# Tuning a nanobody against a YCII-related domain

The target is a YCII-related domain-containing protein from the Terrabacteria group, possibly just one domain of it: MALFAVAITFVEDEERRLKVRPTHREYLQTLLDAGKLHESGPYTDDSGALLIYDAENEAEVKEIVANDPYTAGGVIGDTTIKEWNVVFSRMKG

The starting binder is a nanobody: QVQLVESGGGLVQAGGSLRLSCAASGSILSKGFTGWYRQAPGKQRELVAAILTSGITMYADSVKGRFTLSRDNAKNTVYLQMNSLKPEDTAVYYCNVFAYGSYWGQGTQVTVSS

Co-folded model of the target and the binder:
């Protein structure tokens, strides 16, 4: 299991994003309960979001993103996936 | 027009087994993140098990090693095999799929007696 930082941008369609967002949040709650999501949230300027996944490998992360209601809803612009090492953290468990 | 129907619940003694089924109208289960959730009286609904469209499964810690989720796309059905059942597994079990929306079945009761 490894940690992956996923950065997404939102398309320029706030109405569509807000319509899909409740379902997206239900999906993320499931992942949180399954130990697959460490934390996530949109940037304060609403341009996108950061999501930290705990997954076996990048292929699993791609599948998690593919199953996100935001993907089917057409609200994601760009996606960047990086495996990362946590060196400093107040939330280190 | 999406319909999900759970079946296979019932009364079972602790240590026993049950197999739940969730039949979908159409092919929605192969197109979305699918899972089983449960809710006991007075408690919040909680994840039991889920499967990505690719077939990768995930489980709540409380059921790992005891419950197995499987999917048969040809039959538009997902299953939950529940072994080594405990009284704390008593709940209404719901199936769910996330596609562009969230779809829920009406639930099936599982009661585990000590």
């Amino acid at each position: 299991m490894a940690l992956f930082a996923v950065a997404i941008t939102f398309v320029e369609d706030e109405e569509r994003r807000l319509k899909v967002r409740p379902t997206h949040r239900e999906y993320l709650q499931t992942l949180l309960d399954a130990g697959k999501l460490h934390e996530s949230g949109p940037y304060t300027d609403d341009s996108g979001a950061l999501l930290i996944y705990d997954a076996e490998n990048e292929a699993e992360v791609k599948e998690i993103v593919a199953n996100d209601p935001y993907t089917a809803g057409g609200v994601i612009g760009d996606t960047t996936i990086k495996e990362w090492n946590v060196v400093f953290s107040r939330m280190k468990g | 027009q999406v319909q999900l129907v759970e079946s296979g619940g019932g009364l079972v003694q602790a240590g026993g087994s049950l197999r739940l089924s969730c039949a979908a109208s159409g092919s929605i289960l192969s197109k979305g993140f699918t899972g089983w959730y449960r809710q006991a009286p007075g408690k919040q609904r909680e994840l039991v098990a889920a499967i990505l469209t690719s077939g990768i499964t995930m489980y709540a810690d409380s059921v790992k090693g005891r419950f197995t989720l499987s999917r048969d796309n040809a039959k538009n059905t997902v299953y939950l095999q529940m072994n080594s059942l405990k009284p704390e597994d008593t709940a209404v079990y719901y199936c769910n799929v996330f596609a562009y929306g969230s779809y829920w079945g009406q639930g099936t009761q599982v009661t585990v007696s000590s």

The site is mostly helical. One target helix presents Thr23, Glu26, Tyr27 and Thr30, another carries Glu60, Glu63, Ile64 and Asn67, and Pro69 and Ala72 lie just beyond. The nanobody meets them with its three CDR loops and the framework residues Tyr37 and Leu47. Numbering runs sequentially along each chain, without an antibody scheme.

Every structure and binding outcome here is computed, and none has been measured. Each design is compared with the baseline, the best design up to that point.

## Along CDR2

The first design pairs Leu29Ser in CDR1 with Met58Phe in CDR2, and calculations indicate that this strongly disfavors complex formation. Binder position 29 has no steady target contact either way. Met58 lies against the target's Leu31, Ala34 and Lys36, whereas Phe keeps only Ala34, and packing thins elsewhere too. The rigid ring may fit poorly, or Leu29 may support its own loop.

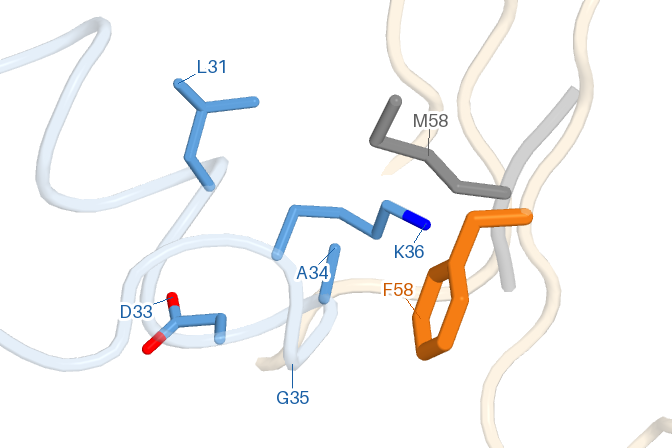
Met58Phe beside target Leu31, Ala34 and Lys36, with the old side chain gray, the new one orange and the target blue. The close-ups each come from a single predicted structure, whose polar contacts are dashed; a bond that most other predictions lack is treated as absent in the text.

With Ser54Phe, the binder is predicted to grip the target far worse. The small serine rests against target Glu63, and with Phe there is no reliable model of the complex. A large, greasy ring is plausibly a poor neighbor for that carboxylate.

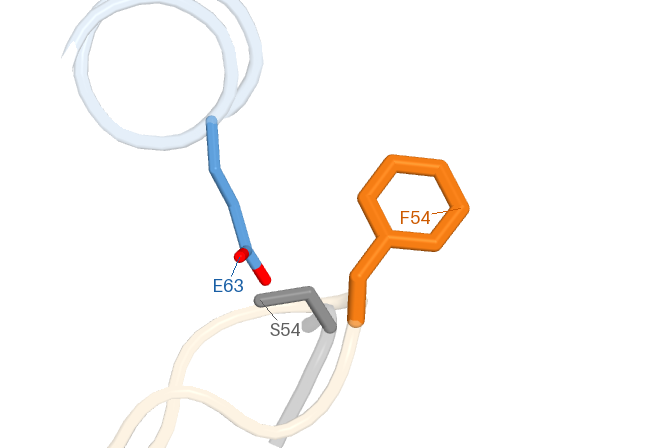
Ser54Phe next to target Glu63.

Ile56Asn probably impairs binding severely, going by the prediction. Ile56 leans on target Glu60, while the Asn design finds no convincing docking position. Even glutamate has a nonpolar stem, which a short amide may cover poorly.

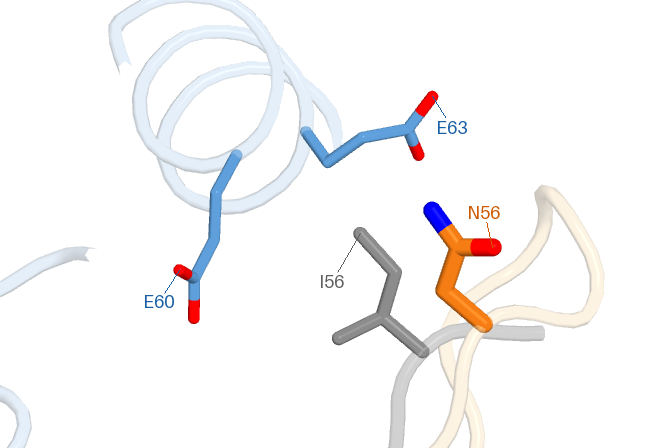
Ile56Asn near target Glu60 and Glu63.

## Around the target's Tyr27 and Asn67

What Phe98Tyr does in CDR3, basically, is leave predicted binding about as it was. Both rings touch the target's Thr23, Glu26 and Tyr27. The Pro69 contact goes, the binder's Tyr100 picks up target Ala72, and the added hydroxyl finds no hydrogen-bond partner on the target. The baseline keeps Phe.

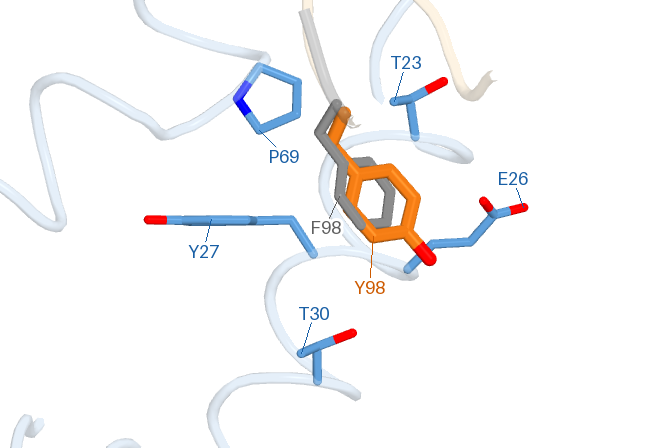
Phe98Tyr among target Thr23, Glu26, Tyr27 and Pro69.

If the binder takes Thr53Tyr, its complex is expected to form far less readily. This CDR2 threonine nestles against target Asn67 and hydrogen-bonds to it, including through the backbone. Tyr yields no dependable structure, perhaps because so large a side chain cannot keep that close spacing.

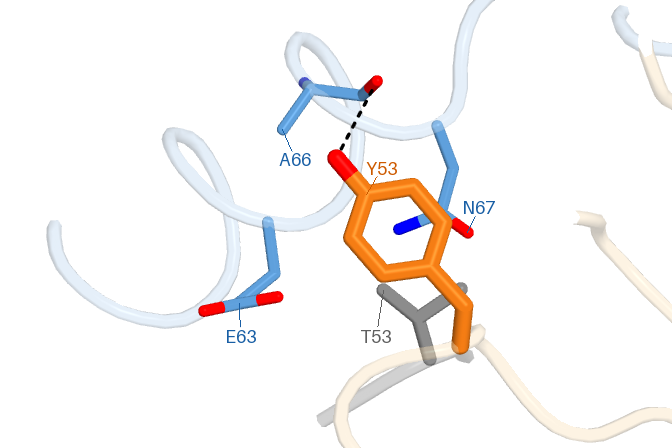
Thr53Tyr beside target Glu63, Ala66 and Asn67.

Calculations indicate that Phe33Gly in CDR1 with Ser102Ala in CDR3 disfavors the complex. Phe33 spans both target helices, touching Tyr27, Thr30 and Asn67, while Gly offers only a backbone hydrogen bond to Asn67. Ala102 gives up the serine's hydrogen bond to target Glu26 and merely grazes Thr23. Either loss could be responsible.

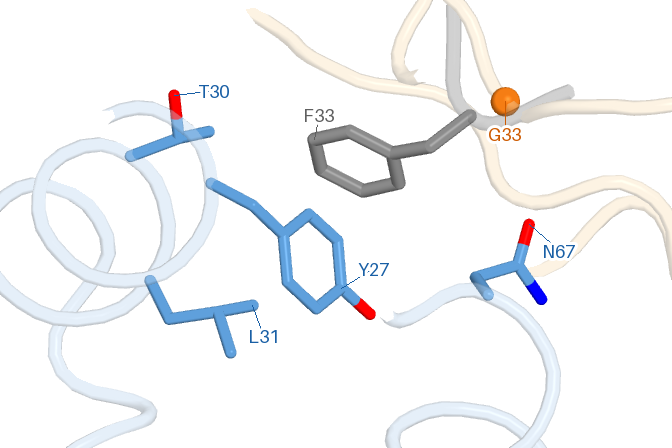
Phe33Gly facing target Tyr27, Thr30 and Asn67.

With Ser54Asn, the modelled grip is far worse. Asn still touches target Glu63, and the only contact lost is between binder Phe98 and target Pro69, which hardly explains such a drop. Together with the Phe result, it suggests that position 54 needs to stay small.

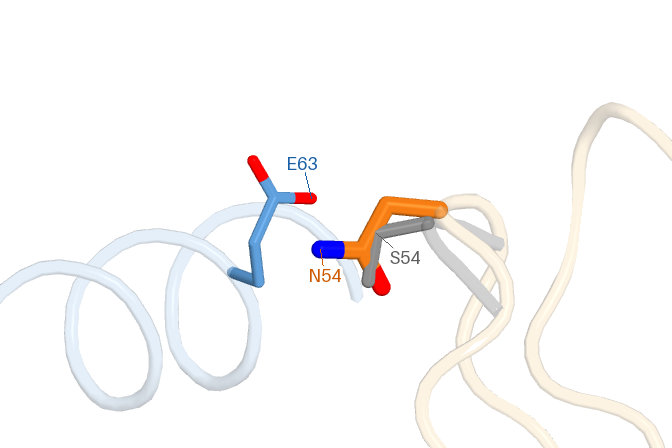
Ser54Asn next to target Glu63.

Combining Phe98Tyr with Ser102Tyr probably does heavy damage to predicted binding. No trustworthy complex emerges to compare with Phe98's packing and Ser102's hydrogen bond to target Glu26. Since Phe98Tyr alone is neutral, suspicion falls on Tyr102, or on crowding between the two rings.

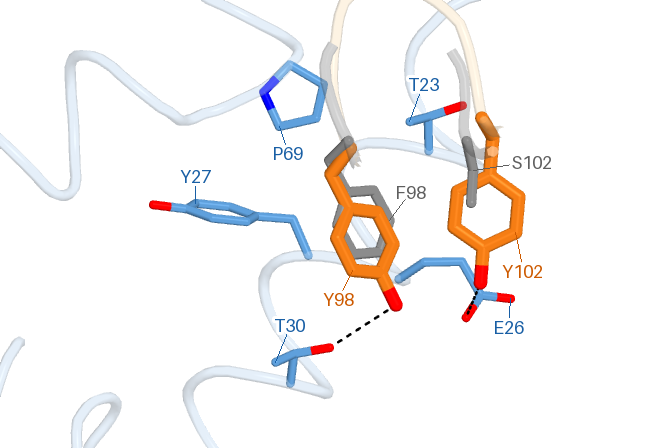
Phe98Tyr and Ser102Tyr near target Thr23, Glu26 and Tyr27.

## CDR2 and the target's glutamates

What Ile56Arg and Gly101Lys do together is boost predicted binding. Arg56 keeps the contact with target Glu60 and adds salt bridges to the target's Glu56 and Glu63. The binder's Ser54 also gains a hydrogen bond to Glu63, and its Tyr100 reaches Ala72. Lys101, like the glycine before it, only brushes target Thr23. A long, positive side chain among acids is the likelier explanation, though neither swap is tested alone. Both enter the baseline.

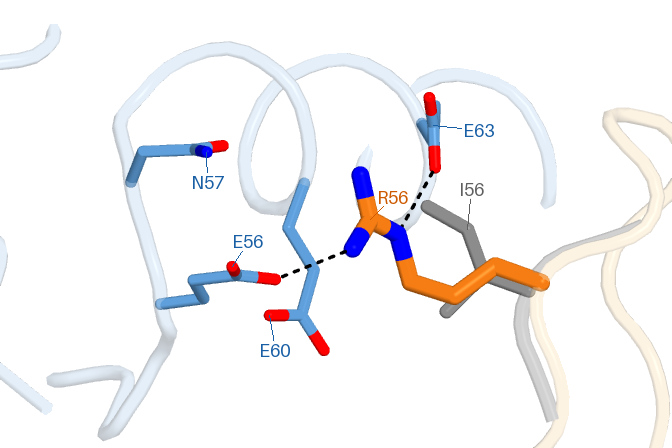
Ile56Arg among target Glu56, Glu60 and Glu63.

If that baseline takes Leu52Ser, the complex is predicted to form far less readily. Leu52 sits against the target's Glu63, Ile64 and Asn67, and the Ser design cannot be placed with confidence. A small polar group would likely leave the hydrophobic Ile64 poorly covered.

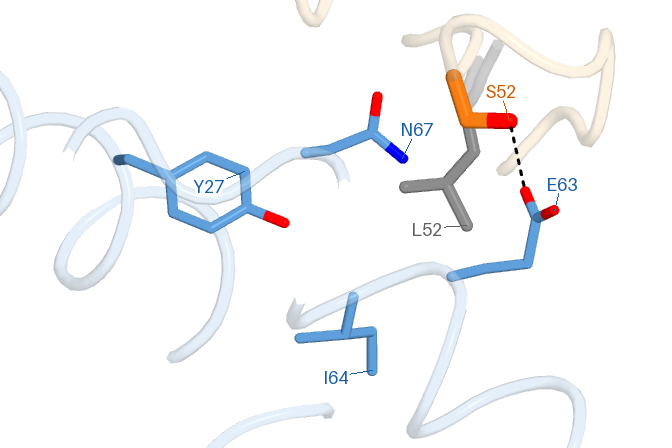
Leu52Ser facing target Tyr27, Glu63, Ile64 and Asn67.

## Along CDR3

Calculations indicate that Phe98Ser with Ser102Arg disfavors complex formation. Arg102 trades a hydrogen bond to target Glu26 for a salt bridge and packs against Thr23 and Glu26, while binder Arg56 adds a bridge to Glu60. But Ser98 only skims Thr23 and Pro69, losing the ring's hold on Glu26 and Tyr27. The new charge pairs apparently cannot repay the missing nonpolar surface.

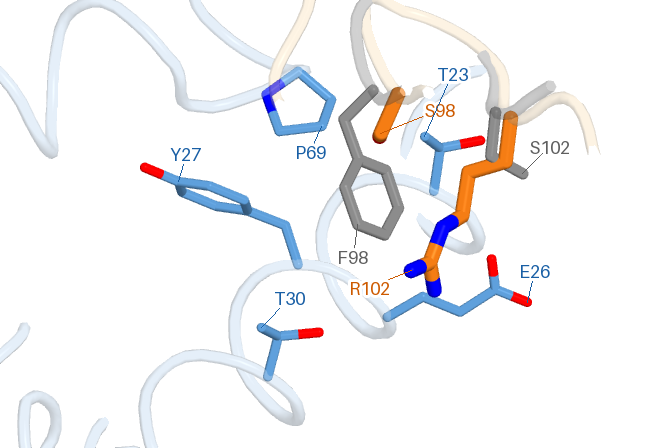
Phe98Ser and Ser102Arg near target Thr23, Glu26, Tyr27 and Pro69.

With Phe98Leu, the binder is predicted to grip better. Leu retains the target's Thr23, Glu26 and Tyr27 but lets go of Pro69, and binder Leu52 loses Glu63. The contacts alone don't explain the gain, though a compact hydrophobic side chain may settle against the helix more easily than a ring. Leu98 joins the baseline.

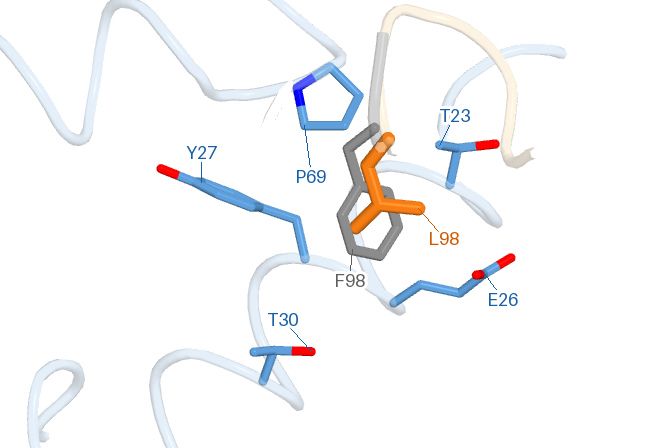
Phe98Leu among target Thr23, Glu26, Tyr27 and Pro69.

Tyr100Ile probably makes little difference to computed binding. Ile keeps the tyrosine's contact with target Ala72, adds Gly73 and makes a backbone hydrogen bond to Thr23, while binder Phe33 slips off Asn67. These changes may cancel out, and Tyr100 stays.

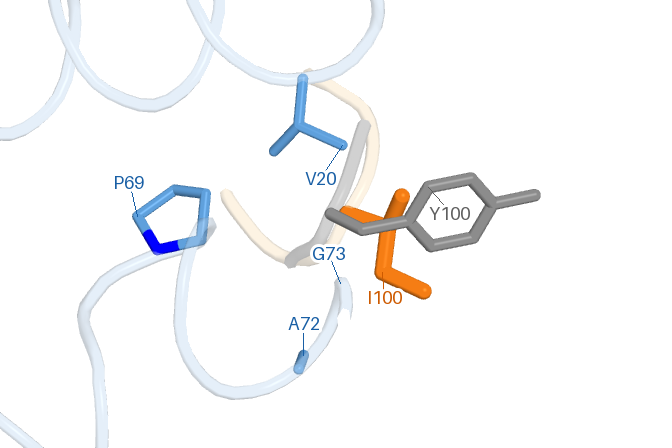
Tyr100Ile near target Pro69, Ala72 and Gly73.

## Across the two helices

What Leu52Ile with Arg56Lys does is sharply reduce predicted binding. Ile52 keeps target Asn67 but touches Glu63 in place of Ile64. Lys56 still rests on Glu60, yet makes none of the baseline arginine's salt bridges to the target's Glu56, Glu60 and Glu63. Both swaps look conservative, but Ile branches closer to the backbone than Leu, and Lys lacks arginine's broad, forked tip. Either difference could matter.

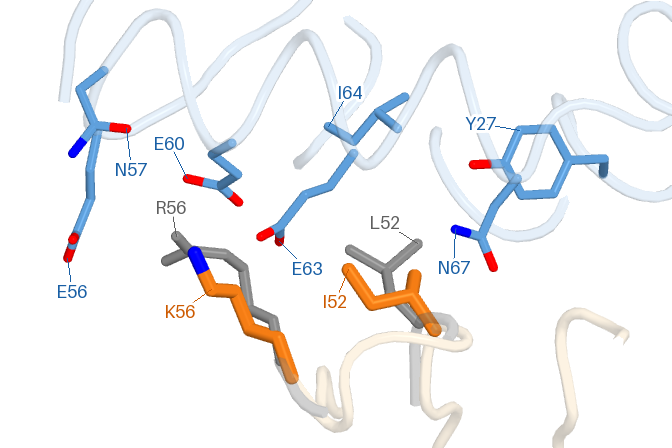
Leu52Ile and Arg56Lys near target Glu56, Glu60, Glu63, Ile64 and Asn67.

If the binder takes Ala99Phe in CDR3, its complex is expected to form more readily. Ala99 only just reaches the target's Thr23, Pro69 and Ala72, whereas Phe packs properly against Ala72. The ring presumably buries nonpolar surface that a methyl group leaves open, and it is carried into the baseline.

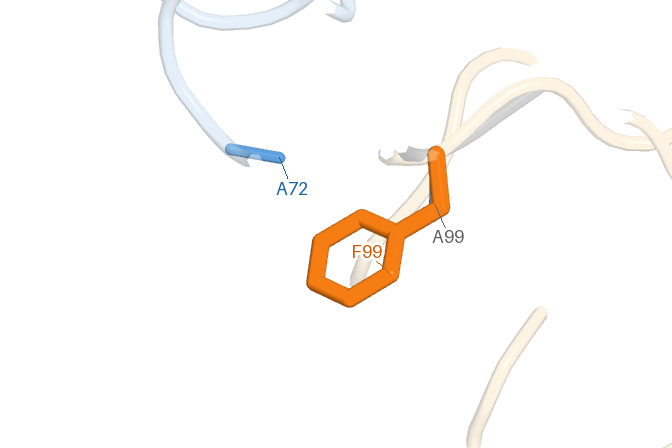
Ala99Phe beside target Ala72.

Calculations indicate that Phe33Lys with Ser102Asn strongly disfavors the complex, and no credible bound structure results. The pair puts a charge where the ring meets the target's Tyr27, Thr30 and Asn67, and replaces the serine that bonds to Glu26. Burying a lysine could well be costly, but the two effects can't be separated.

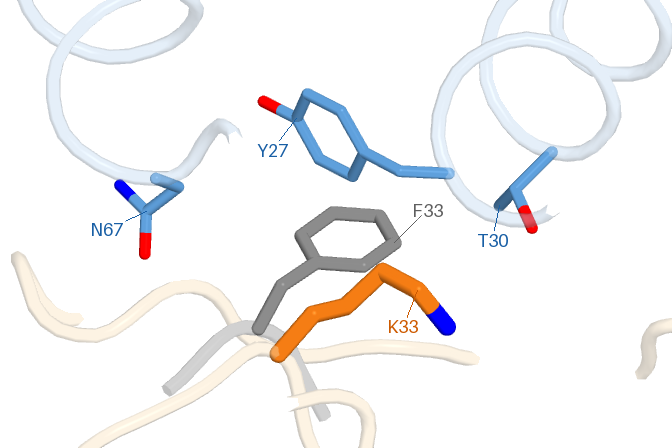
Phe33Lys facing target Tyr27, Thr30 and Asn67.

With Arg56Tyr, the modelled grip is far worse. Tyr packs against target Glu60 and hydrogen-bonds to it and to Lys36, but the salt bridges vanish, as does binder Ser54's hydrogen bond to Glu63. Neutral hydrogen bonds seem a poor substitute for charge pairing here.

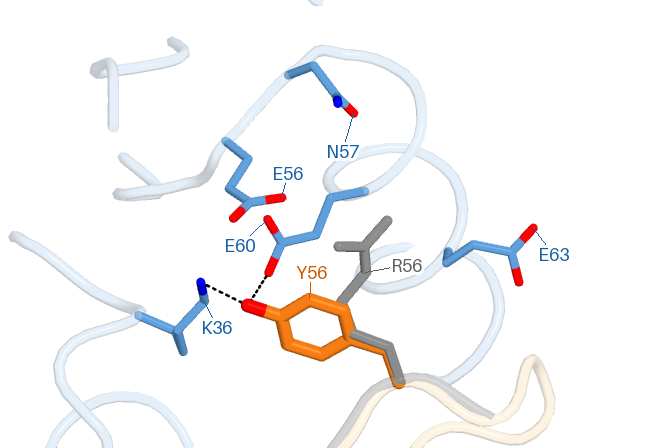
Arg56Tyr among target Lys36, Glu56, Glu60 and Glu63.

Met58Tyr with Leu98Met probably leaves predicted binding about the same. Tyr58 keeps the target's Leu31 and Lys36, and exchanges Ala34 for packing and a hydrogen bond with Glu60. Met98 touches Thr23, Glu26 and Tyr27 just as Leu does. So position 58 can evidently hold a ring, at least in this setting. Neither swap is kept.

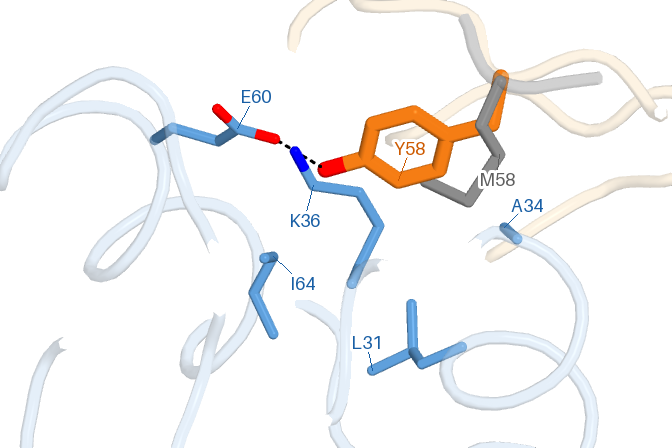
Met58Tyr beside target Leu31, Ala34, Lys36 and Glu60.

## The whole interface

The best design carries Ile56Arg, Phe98Leu, Ala99Phe and Gly101Lys. It is predicted to bind far better than the starting nanobody, with a confidently modelled interface.

Its sequence is: QVQLVESGGGLVQAGGSLRLSCAASGSILSKGFTGWYRQAPGKQRELVAAILTSGRTMYADSVKGRFTLSRDNAKNTVYLQMNSLKPEDTAVYYCNVLFYKSYWGQGTQVTVSS

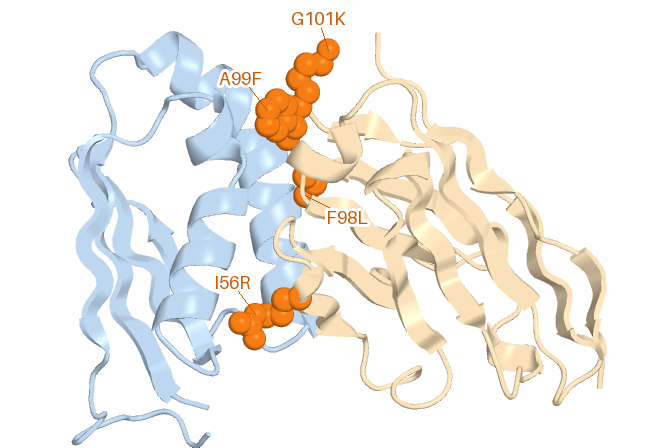
The final complex, with the target pale blue, the binder pale orange and side chains that differ from the start as orange spheres.

The predictions favor a binder that combines nonpolar packing with a well-placed positive charge. Leu52 covers the target's Ile64, and Phe33 spans Tyr27, Thr30 and Asn67. Position 98 suits a hydrophobic side chain against Thr23, Glu26 and Tyr27, with Leu ahead of Phe, while position 99 does better with Phe than with Ala against target Ala72. At binder position 56, the favored residue is arginine, which reaches the target's Glu56, Glu60 and Glu63.

Small hydroxyl-bearing residues complete the fit: Thr53 at target Asn67, Ser54 at Glu63 and, less certainly because it never changes alone, Ser102 at Glu26. Framework Tyr37 and Leu47 meet target Thr30 but are untested. Positions 58 and 100 show some tolerance.

The models argue against larger side chains at binder positions 53 and 54, Ser at 52, and Asn or Tyr at 56. With less certainty, since the evidence comes from paired swaps, they also discourage Lys at 56, Ile at 52 and removing the hydrophobic bulk at 33 or 98.